# Interface review of a minibinder against a Micromonospora protein

The target was a septum formation-related domain-containing protein from Micromonospora, possibly a single domain of it.

Target sequence: MLPGCAAGDVRLPAGAHCASELECYGPVRLRRDRAEATRVPCDGRHTWETYAEGDLPAALAGAGHGAVVADPAIQQVCNLSTFRLASGMPQATGWNLEVLPPAGTELDRTYRCLAGRGVDALAVPTLTGR

Starting binder sequence: MRLSDADLRRYLEAYREGGNPPADFSEGDEQKVNALAFVVQLGQYGEDGENPFDNPEIMRYVARRLRQNFGLTADDLRRLYRAYRAQQ

Here is the predicted structure of the unmutated complex.
């Protein structure tokens, strides 16, 4: 669990949740305005770690990645302030932030807020074990 | 704004080290390091070896992200990417 989430005092924006378990991903590929990434074990090399999650608004169902990232509802959750709160890092210089929309199944409408440092740059749960 | 070669080197080093920024970094310097992280990320979106700034689909995404205000132009991002690639 991320340090900021485990503290009990973290107040994330409305609609945002800390990840229920540590989630790590390989590189994000952008194809035809769709973002794709494979979930990978966090104890091996990985590219992204999830720092927050939220339920994709119905109005964004089927929207392209660019439209999802730009939407104010997503911006309110997947942003630098949320990353700092969830990770417990007072500074986030050099971290890249990304949004991973759900895979499109009705059962998984969860989008993930991802933080990373480059392809396979992370080797341990960086946000919790660095 | 125009990025000096010395500033590009400073930002690349800060990006590689990660964590807290150097004590002498301004908020503008931090924004440029964060923009560098963004352009490194762009390299993973397309085909291996592709310059993302030559891919129209990626550039449309960049235009949307610039509305969220990195404090930099697309040309600034292109320079950061070139500097990063030159050191790979």

All structures and binding changes described here were computed, not measured.

## Helix 2 beside the target's Gly94 and Asn96

Trial 1 made the edit A37L, which was flagged for a large predicted loss of affinity. Ala37, on the binder's second helix, had rested against the target's Gly94 and Asn96, with its backbone hydrogen-bonded to Asn96. The leucine variant could not be placed reliably, suggesting that the helix lay too close to the target to fit a larger side chain.

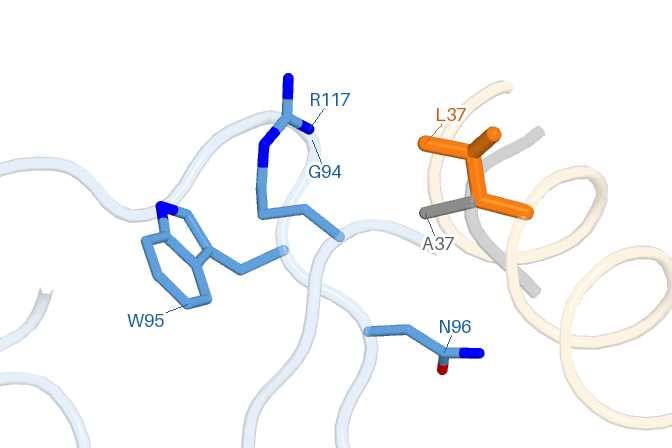
A37L overlaid on the earlier pose, with the old side chain in gray, the new one in orange and target residues Gly94, Trp95, Asn96 and Arg117 in blue. Only one of the repeated predictions is pictured each time, with dashes for its possible hydrogen bonds; the text follows the consensus of the predictions, so the two can differ.

In trial 2, with the binder carrying R16I, N34H and G46S, affinity was predicted to fall sharply. The binder's Asn34 had hydrogen-bonded to the backbone of target Gly94, while its Arg16 and Gly46 had only grazed target Arg117 and Arg31, respectively. No dependable pose emerged. Disruption of the Asn34 bond was a plausible cause, but the edits were not tested separately.

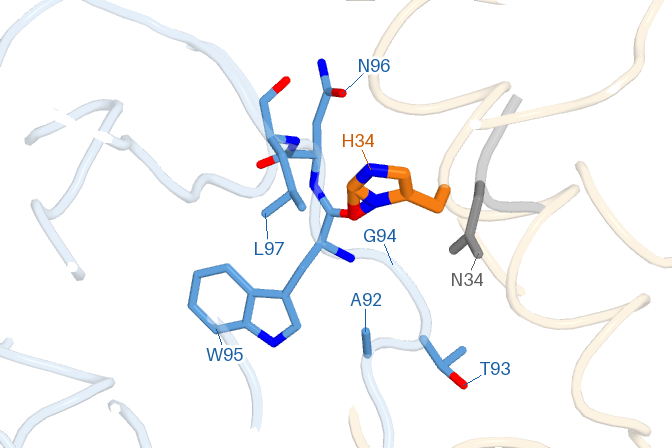
N34H beside the target stretch from Ala92 to Leu97.

## The side chains around the target's Glu98

The Y61D variant of trial 3 was modelled to bind far less tightly than the running best, still the starting design. Tyr61, on binder helix 3, had lain against the target's Leu30 and His65 and hydrogen-bonded to its Glu98. The variant had no convincing pose. Aspartate probably gave up the ring's packing while bringing a negative charge toward that glutamate.

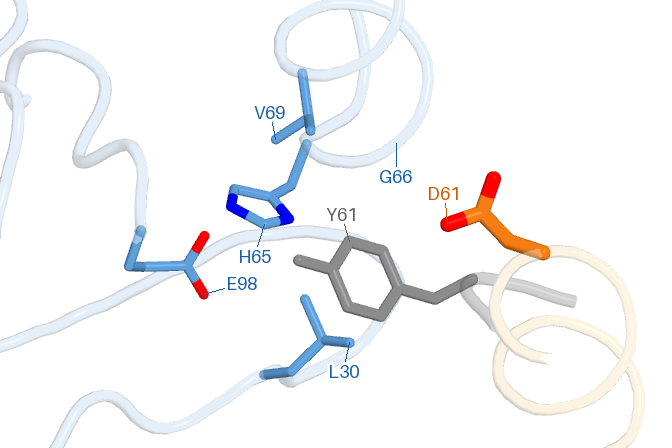
Y61D overlaid on the earlier pose, near target Leu30, His65 and Glu98.

For N20I, E47W and Y61I in trial 4, the model expected binding to fall. The binder's Asn20 had only brushed target Pro90 and Gln91, as its Glu47 had target Arg31, so Tyr61 had the most to lose. Isoleucine kept hydrophobic character without an aromatic ring or hydroxyl. That may have mattered, but the combined edits and an uncertain pose left the cause open.

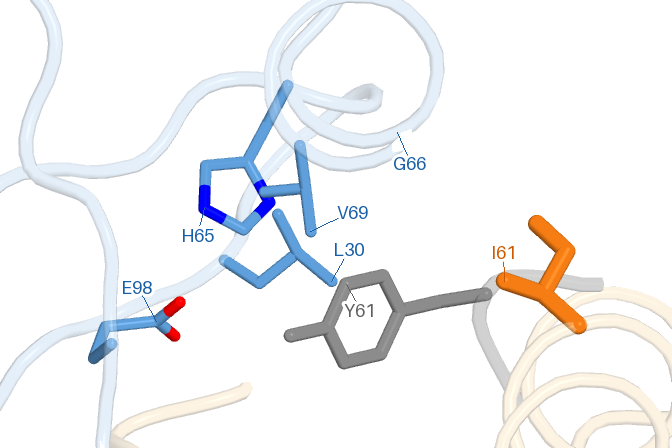
Y61I overlaid on the earlier pose, with target Leu30, His65, Val69 and Glu98.

Under Q41Y in trial 5, interaction with the target was predicted to be disfavoured. Gln41, on binder helix 2, had packed against the target's Trp48 and Asn96 and hydrogen-bonded to its Asn96 and Glu98. The variant found no reliable placement, perhaps because a rigid ring could not fit where the flexible amide had.

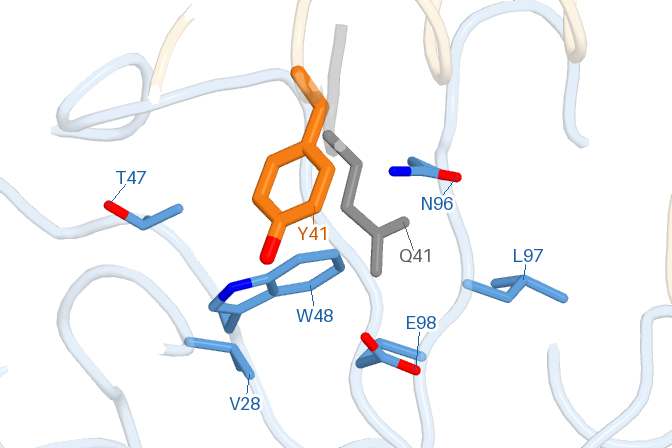
Q41Y among target Trp48, Asn96 and Glu98.

Trial 6 examined Q41K, and the computed result was a large loss of binding relative to the running best. The glutamine's bonds gave way to an unresolved pose. Although lysine might have paired with target Glu98, it could not accept a hydrogen bond as the amide could, and its charge may have been costly to bury near target Trp48 and Arg117.

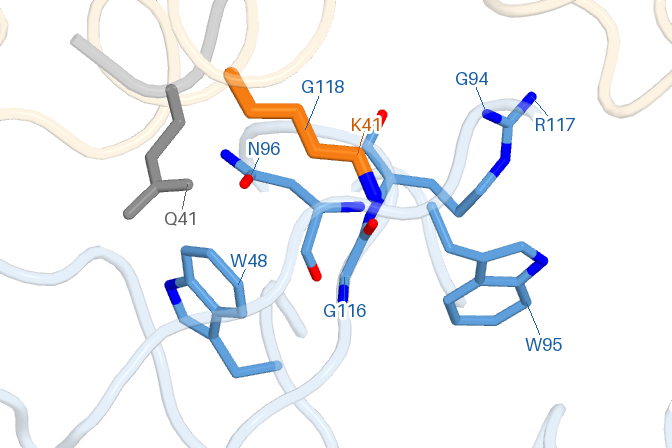
Q41K overlaid on the earlier pose, near target Trp48, Asn96 and Arg117.

The flag on Y45R in trial 7 was a steep predicted drop in affinity. The binder's Tyr45 had packed against target Val28 and Leu30, made a backbone-to-backbone hydrogen bond with Leu30 and bonded to target Glu98. Arginine yielded no trustworthy pose. A possible salt bridge was apparently a poor substitute for a ring that covered nonpolar surface while presenting a hydroxyl.

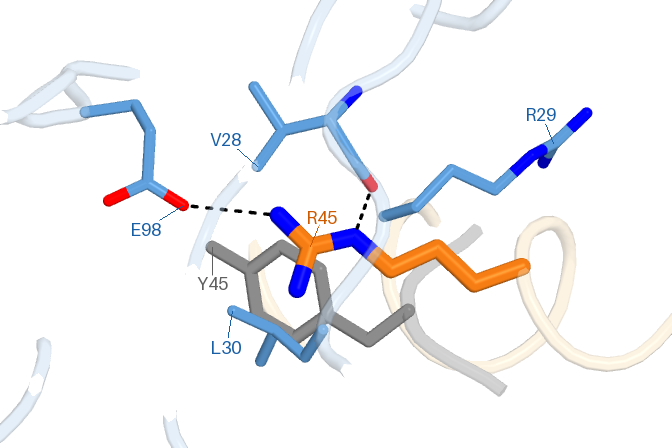
Y45R beside target Val28, Arg29, Leu30 and Glu98.

With Q41L on the binder in trial 8, affinity was expected to fall. Leucine was close to glutamine in size but could not reproduce its hydrogen bonds to target Asn96 and Glu98, and the model could not settle on a complex. Together with the tyrosine and lysine results, this pointed toward a neutral, polar side chain of modest size. None of the edits so far was kept.

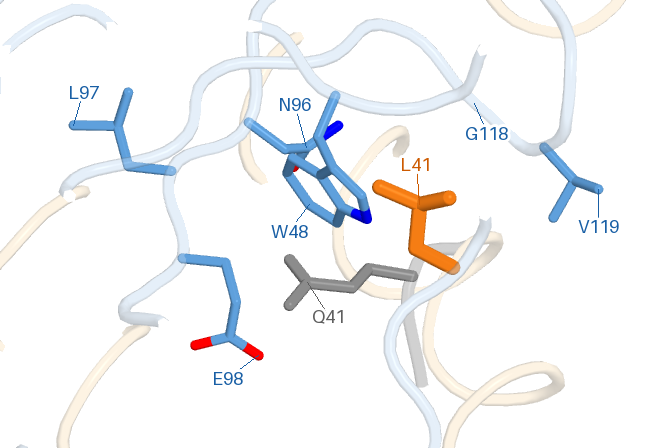
Q41L with target Trp48, Asn96, Glu98 and Gly118.

## Helix 2 along the target's Arg117 to Val119 loop

The V40A variant of trial 9 was predicted to bind far more tightly than the running best. The binder's Val40 had made no consistent target contact, and alanine only skimmed target Arg117, Gly118 and Val119. Nearby, binder Ala37 gained packing against target Trp95, and binder Gln41 against target Arg117 and Gly118. Binder Tyr15 lost touch with target Gly94, and Ala37 lost its backbone bond to target Asn96. The smaller side chain probably let the helix settle more closely against the loop. V40A was carried forward.

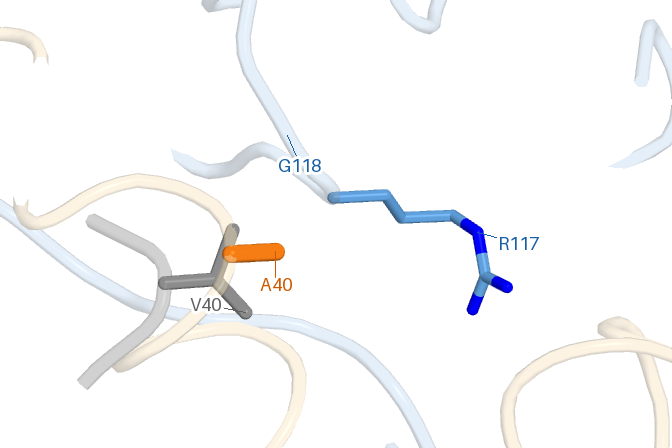
V40A facing target Arg117 and Gly118.

For Q44V in trial 10, the model expected binding to weaken. The binder's Gln44 had packed against target Pro27, Val28 and Trp48, hydrogen-bonded to Trp48 and the Val28 backbone, and bonded through its own backbone to target Arg29. Valine touched only target Val119. Binder Ala37 also lost its packing against target Trp95 and Asn96, and binder Gln41 its bond to Asn96. In this background, a small hydrophobic contact seemed not to repay the lost polar network, and the edit was dropped.

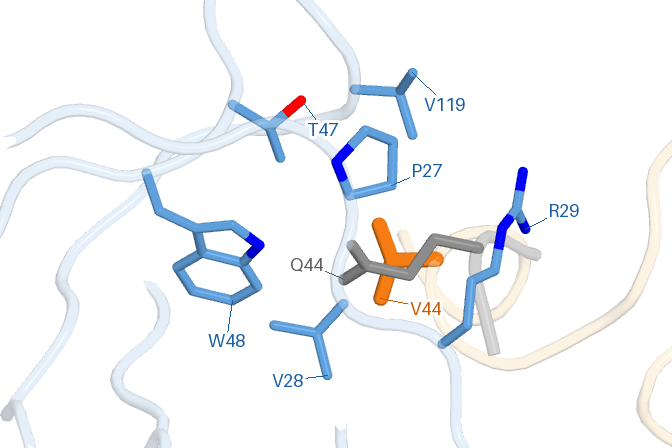
Q44V among target Pro27, Val28, Trp48 and Val119.

Under Q41T in trial 11, predicted binding was essentially unaffected. Threonine preserved the glutamine's hydrogen bond to target Asn96 and its contact with target Gly118, while giving up target Trp48 and Arg117. This fitted a preference for neutral polar residues, although the earlier edits at this position had been made without V40A. The running best kept Gln41.

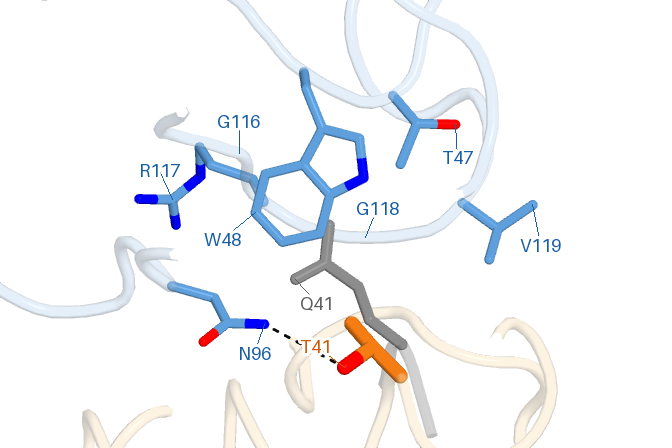
Q41T near target Trp48, Asn96, Arg117 and Gly118.

## Contacts around the target's Asn96, Arg117 and Val119

Trial 12 examined G18P, R65K and Y84W together, and the result was a predicted gain in binding over the running best. In a binder loop, Pro18 packed against target Arg117, which glycine had hardly reached. On helix 3, Lys65 retained the arginine's hydrogen bonds to target Asn96 and the backbone of target Leu97. Binder position 84, on helix 4, had no lasting target contact before or after.

Elsewhere, binder Gln44 gained contact with target Val119, and binder Arg64 formed a salt bridge with target Asp33. Binder Ala37 left target Gly94, and binder Gln41 lost its bond to target Asn96 and its packing against target Arg117. Proline may have helped by adding contact and stiffening the loop, but no edit could be credited alone. All three were carried forward.

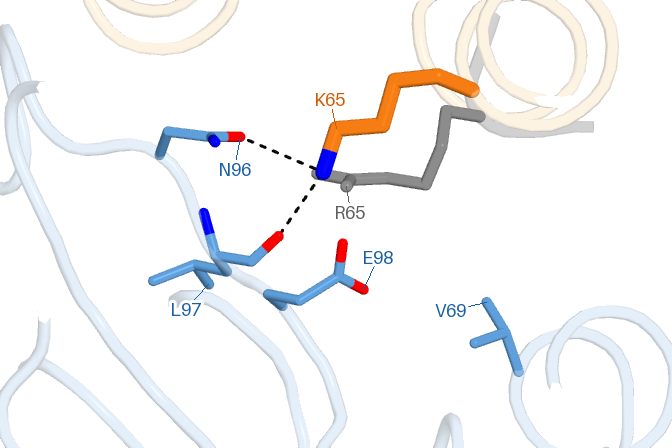
R65K beside target Val69, Asn96, Leu97 and Glu98.

In trial 13, A37R was flagged for a large loss of computed affinity. The binder's Ala37 had by then been nestled against target Trp95, Asn96 and Arg117, and the arginine variant had no credible pose. As with leucine, crowding was the likely cause, perhaps compounded by repulsion from Arg117. Alanine stayed.

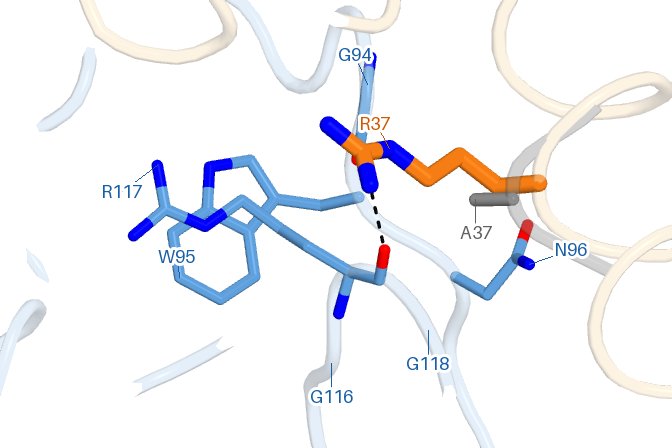
A37R against target Trp95, Asn96 and Arg117.

When the binder carried Q44V again in trial 14, its affinity was predicted to rise. In this running best, Gln44 had held only a hydrogen bond to the backbone of target Val28 and a contact with target Val119, and valine kept the latter. Binder Gln41 recovered its bond to target Asn96, while binder Tyr45 regained packing against Val28 and its backbone bond with target Leu30. The binder lost the packing of Tyr15 against target Arg117 and of Tyr61 against target Glu98, along with the Arg64 salt bridge.

The reversal from trial 10 probably reflected context: much of the glutamine's network had already gone, so replacing it cost less. Q44V was carried forward.

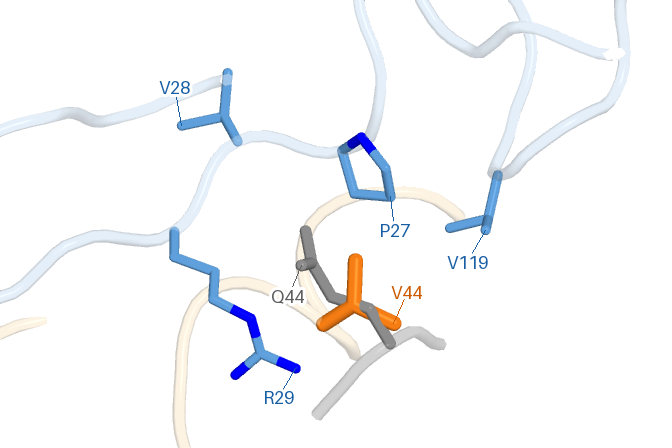
Q44V with target Pro27, Val28, Arg29 and Val119.

## The target's Val28 to Asp33 segment

The variant with F38S, E57I and Y61H in trial 15 was modelled to bind far less tightly than the running best. Binder Ser38 exchanged the phenylalanine's packing against target Asn96 for a hydrogen bond. Binder Ile57 still touched target Leu30 but lacked the glutamate's packing against target Arg32 and its bonds to the backbone of target Arg32 and Asp33. Binder His61 kept the tyrosine's contacts with target His65 and Glu98 and added Leu30.

Binder Ala37 and Gln41 picked up some packing, but Ala37 and binder Asn34 came away from target Trp95, and binder Tyr15 lost its bond to the backbone of target Arg117. The lost backbone bonds may have outweighed relief of the repulsion between binder Glu57 and target Asp33, though the edits were not separated. None was kept.

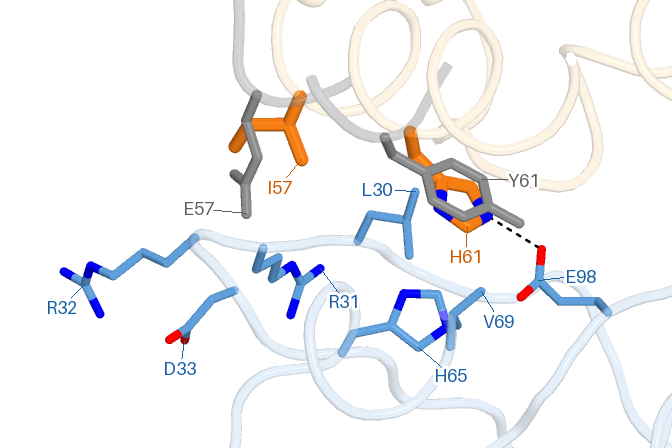
E57I and Y61H with target Leu30, Arg32, Asp33, His65 and Glu98.

For Y45W in trial 16, the model expected binding to fall steeply. Tryptophan still packed against target Val28 and Leu30 and added a hydrogen bond to the Val28 backbone. However, it lost the tyrosine's packing and bond with target Glu98 and its backbone bonds to target Leu30 and Arg31. Binder Gly46 also lost its bond to Arg31. The larger ring seemed to displace this part of the binder's backbone, so aromatic character alone was apparently insufficient. Tyr45 was retained.

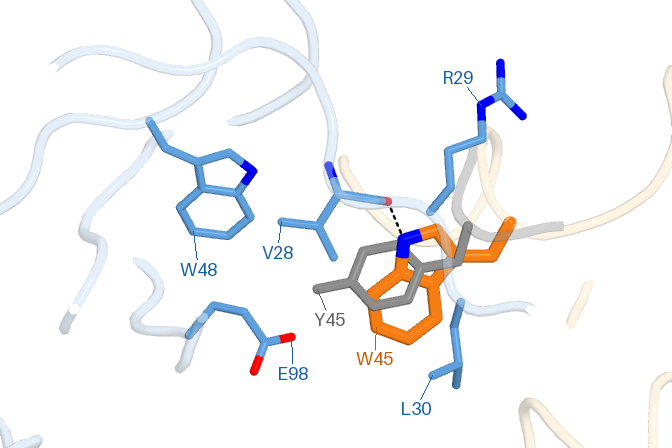
Y45W beside target Val28, Leu30, Trp48 and Glu98.

## The target's Arg84, Ala92 and Thr93

Under P18Y, E30Q and F70Y in trial 17, interaction was predicted to be strongly disfavoured. The binder's Glu30 had formed a salt bridge with target Arg84, packed against target Ala92 and Thr93, and hydrogen-bonded to their backbones and the Thr93 side chain. Binder Pro18 had leaned on target Arg117, while binder Phe70 had scarcely met target Asn96. The variant could not be positioned with confidence and was dropped. Neutralising Glu30 was a plausible cause, but losing the proline could also have contributed.

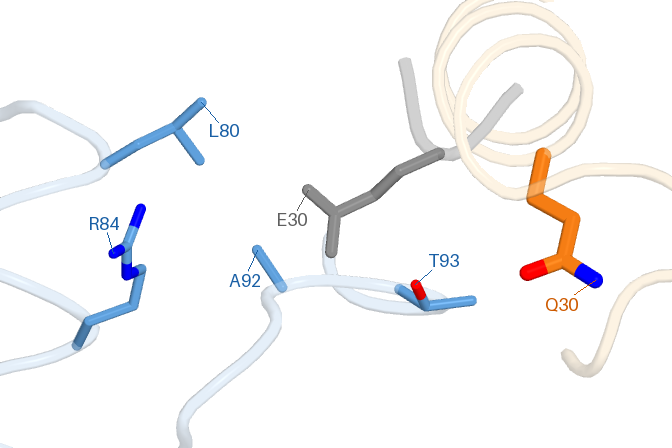
E30Q near target Leu80, Arg84, Ala92 and Thr93.

## The interface as a whole

The best design overall came from trial 14 and carried G18P, V40A, Q44V, R65K and Y84W. Its interface was modelled with confidence, and its predicted binding was far better than that of the start.

Final binder sequence: MRLSDADLRRYLEAYREPGNPPADFSEGDEQKVNALAFVAQLGVYGEDGENPFDNPEIMRYVARKLRQNFGLTADDLRRLYRAWRAQQ

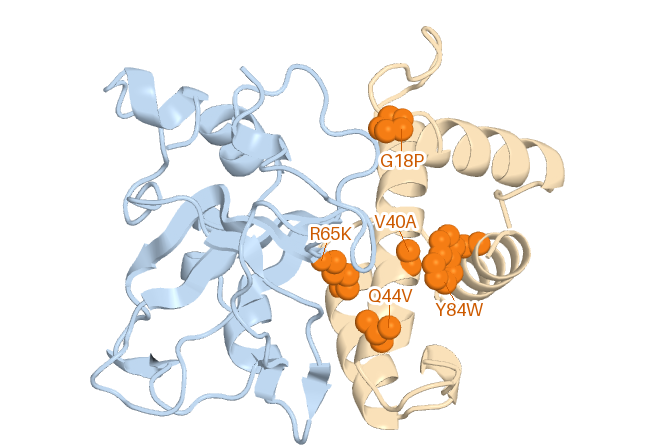
The final complex, with the target in pale blue, the binder in pale orange and the side chains changed from the start as orange spheres.

The predictions favoured a binder whose second helix lay close to the target, with alanine at positions 37 and 40 and a neutral polar residue, glutamine or threonine, at 41 near target Asn96. They favoured tyrosine at binder position 45 and, on less direct evidence, at 61, each combining ring packing with a hydrogen bond to target Glu98. Valine at 44, against target Val119, was preferred only after G18P, R65K and Y84W were in place.

Around this core, the favoured design reached the target's backbone with the polar side chains of Tyr15, Glu30, Asn34, Glu57 and Lys65. Its Glu30 also paired with target Arg84, and its Pro18 rested on target Arg117, although none of these positions was tested alone.

The predictions argued against bulk at binder position 37, against leucine, tyrosine or lysine at 41, against arginine or tryptophan at 45, and against aspartate at 61. At positions 41 and 45, they preferred neutral hydrogen-bonding groups to a positive charge, despite the nearby target Glu98.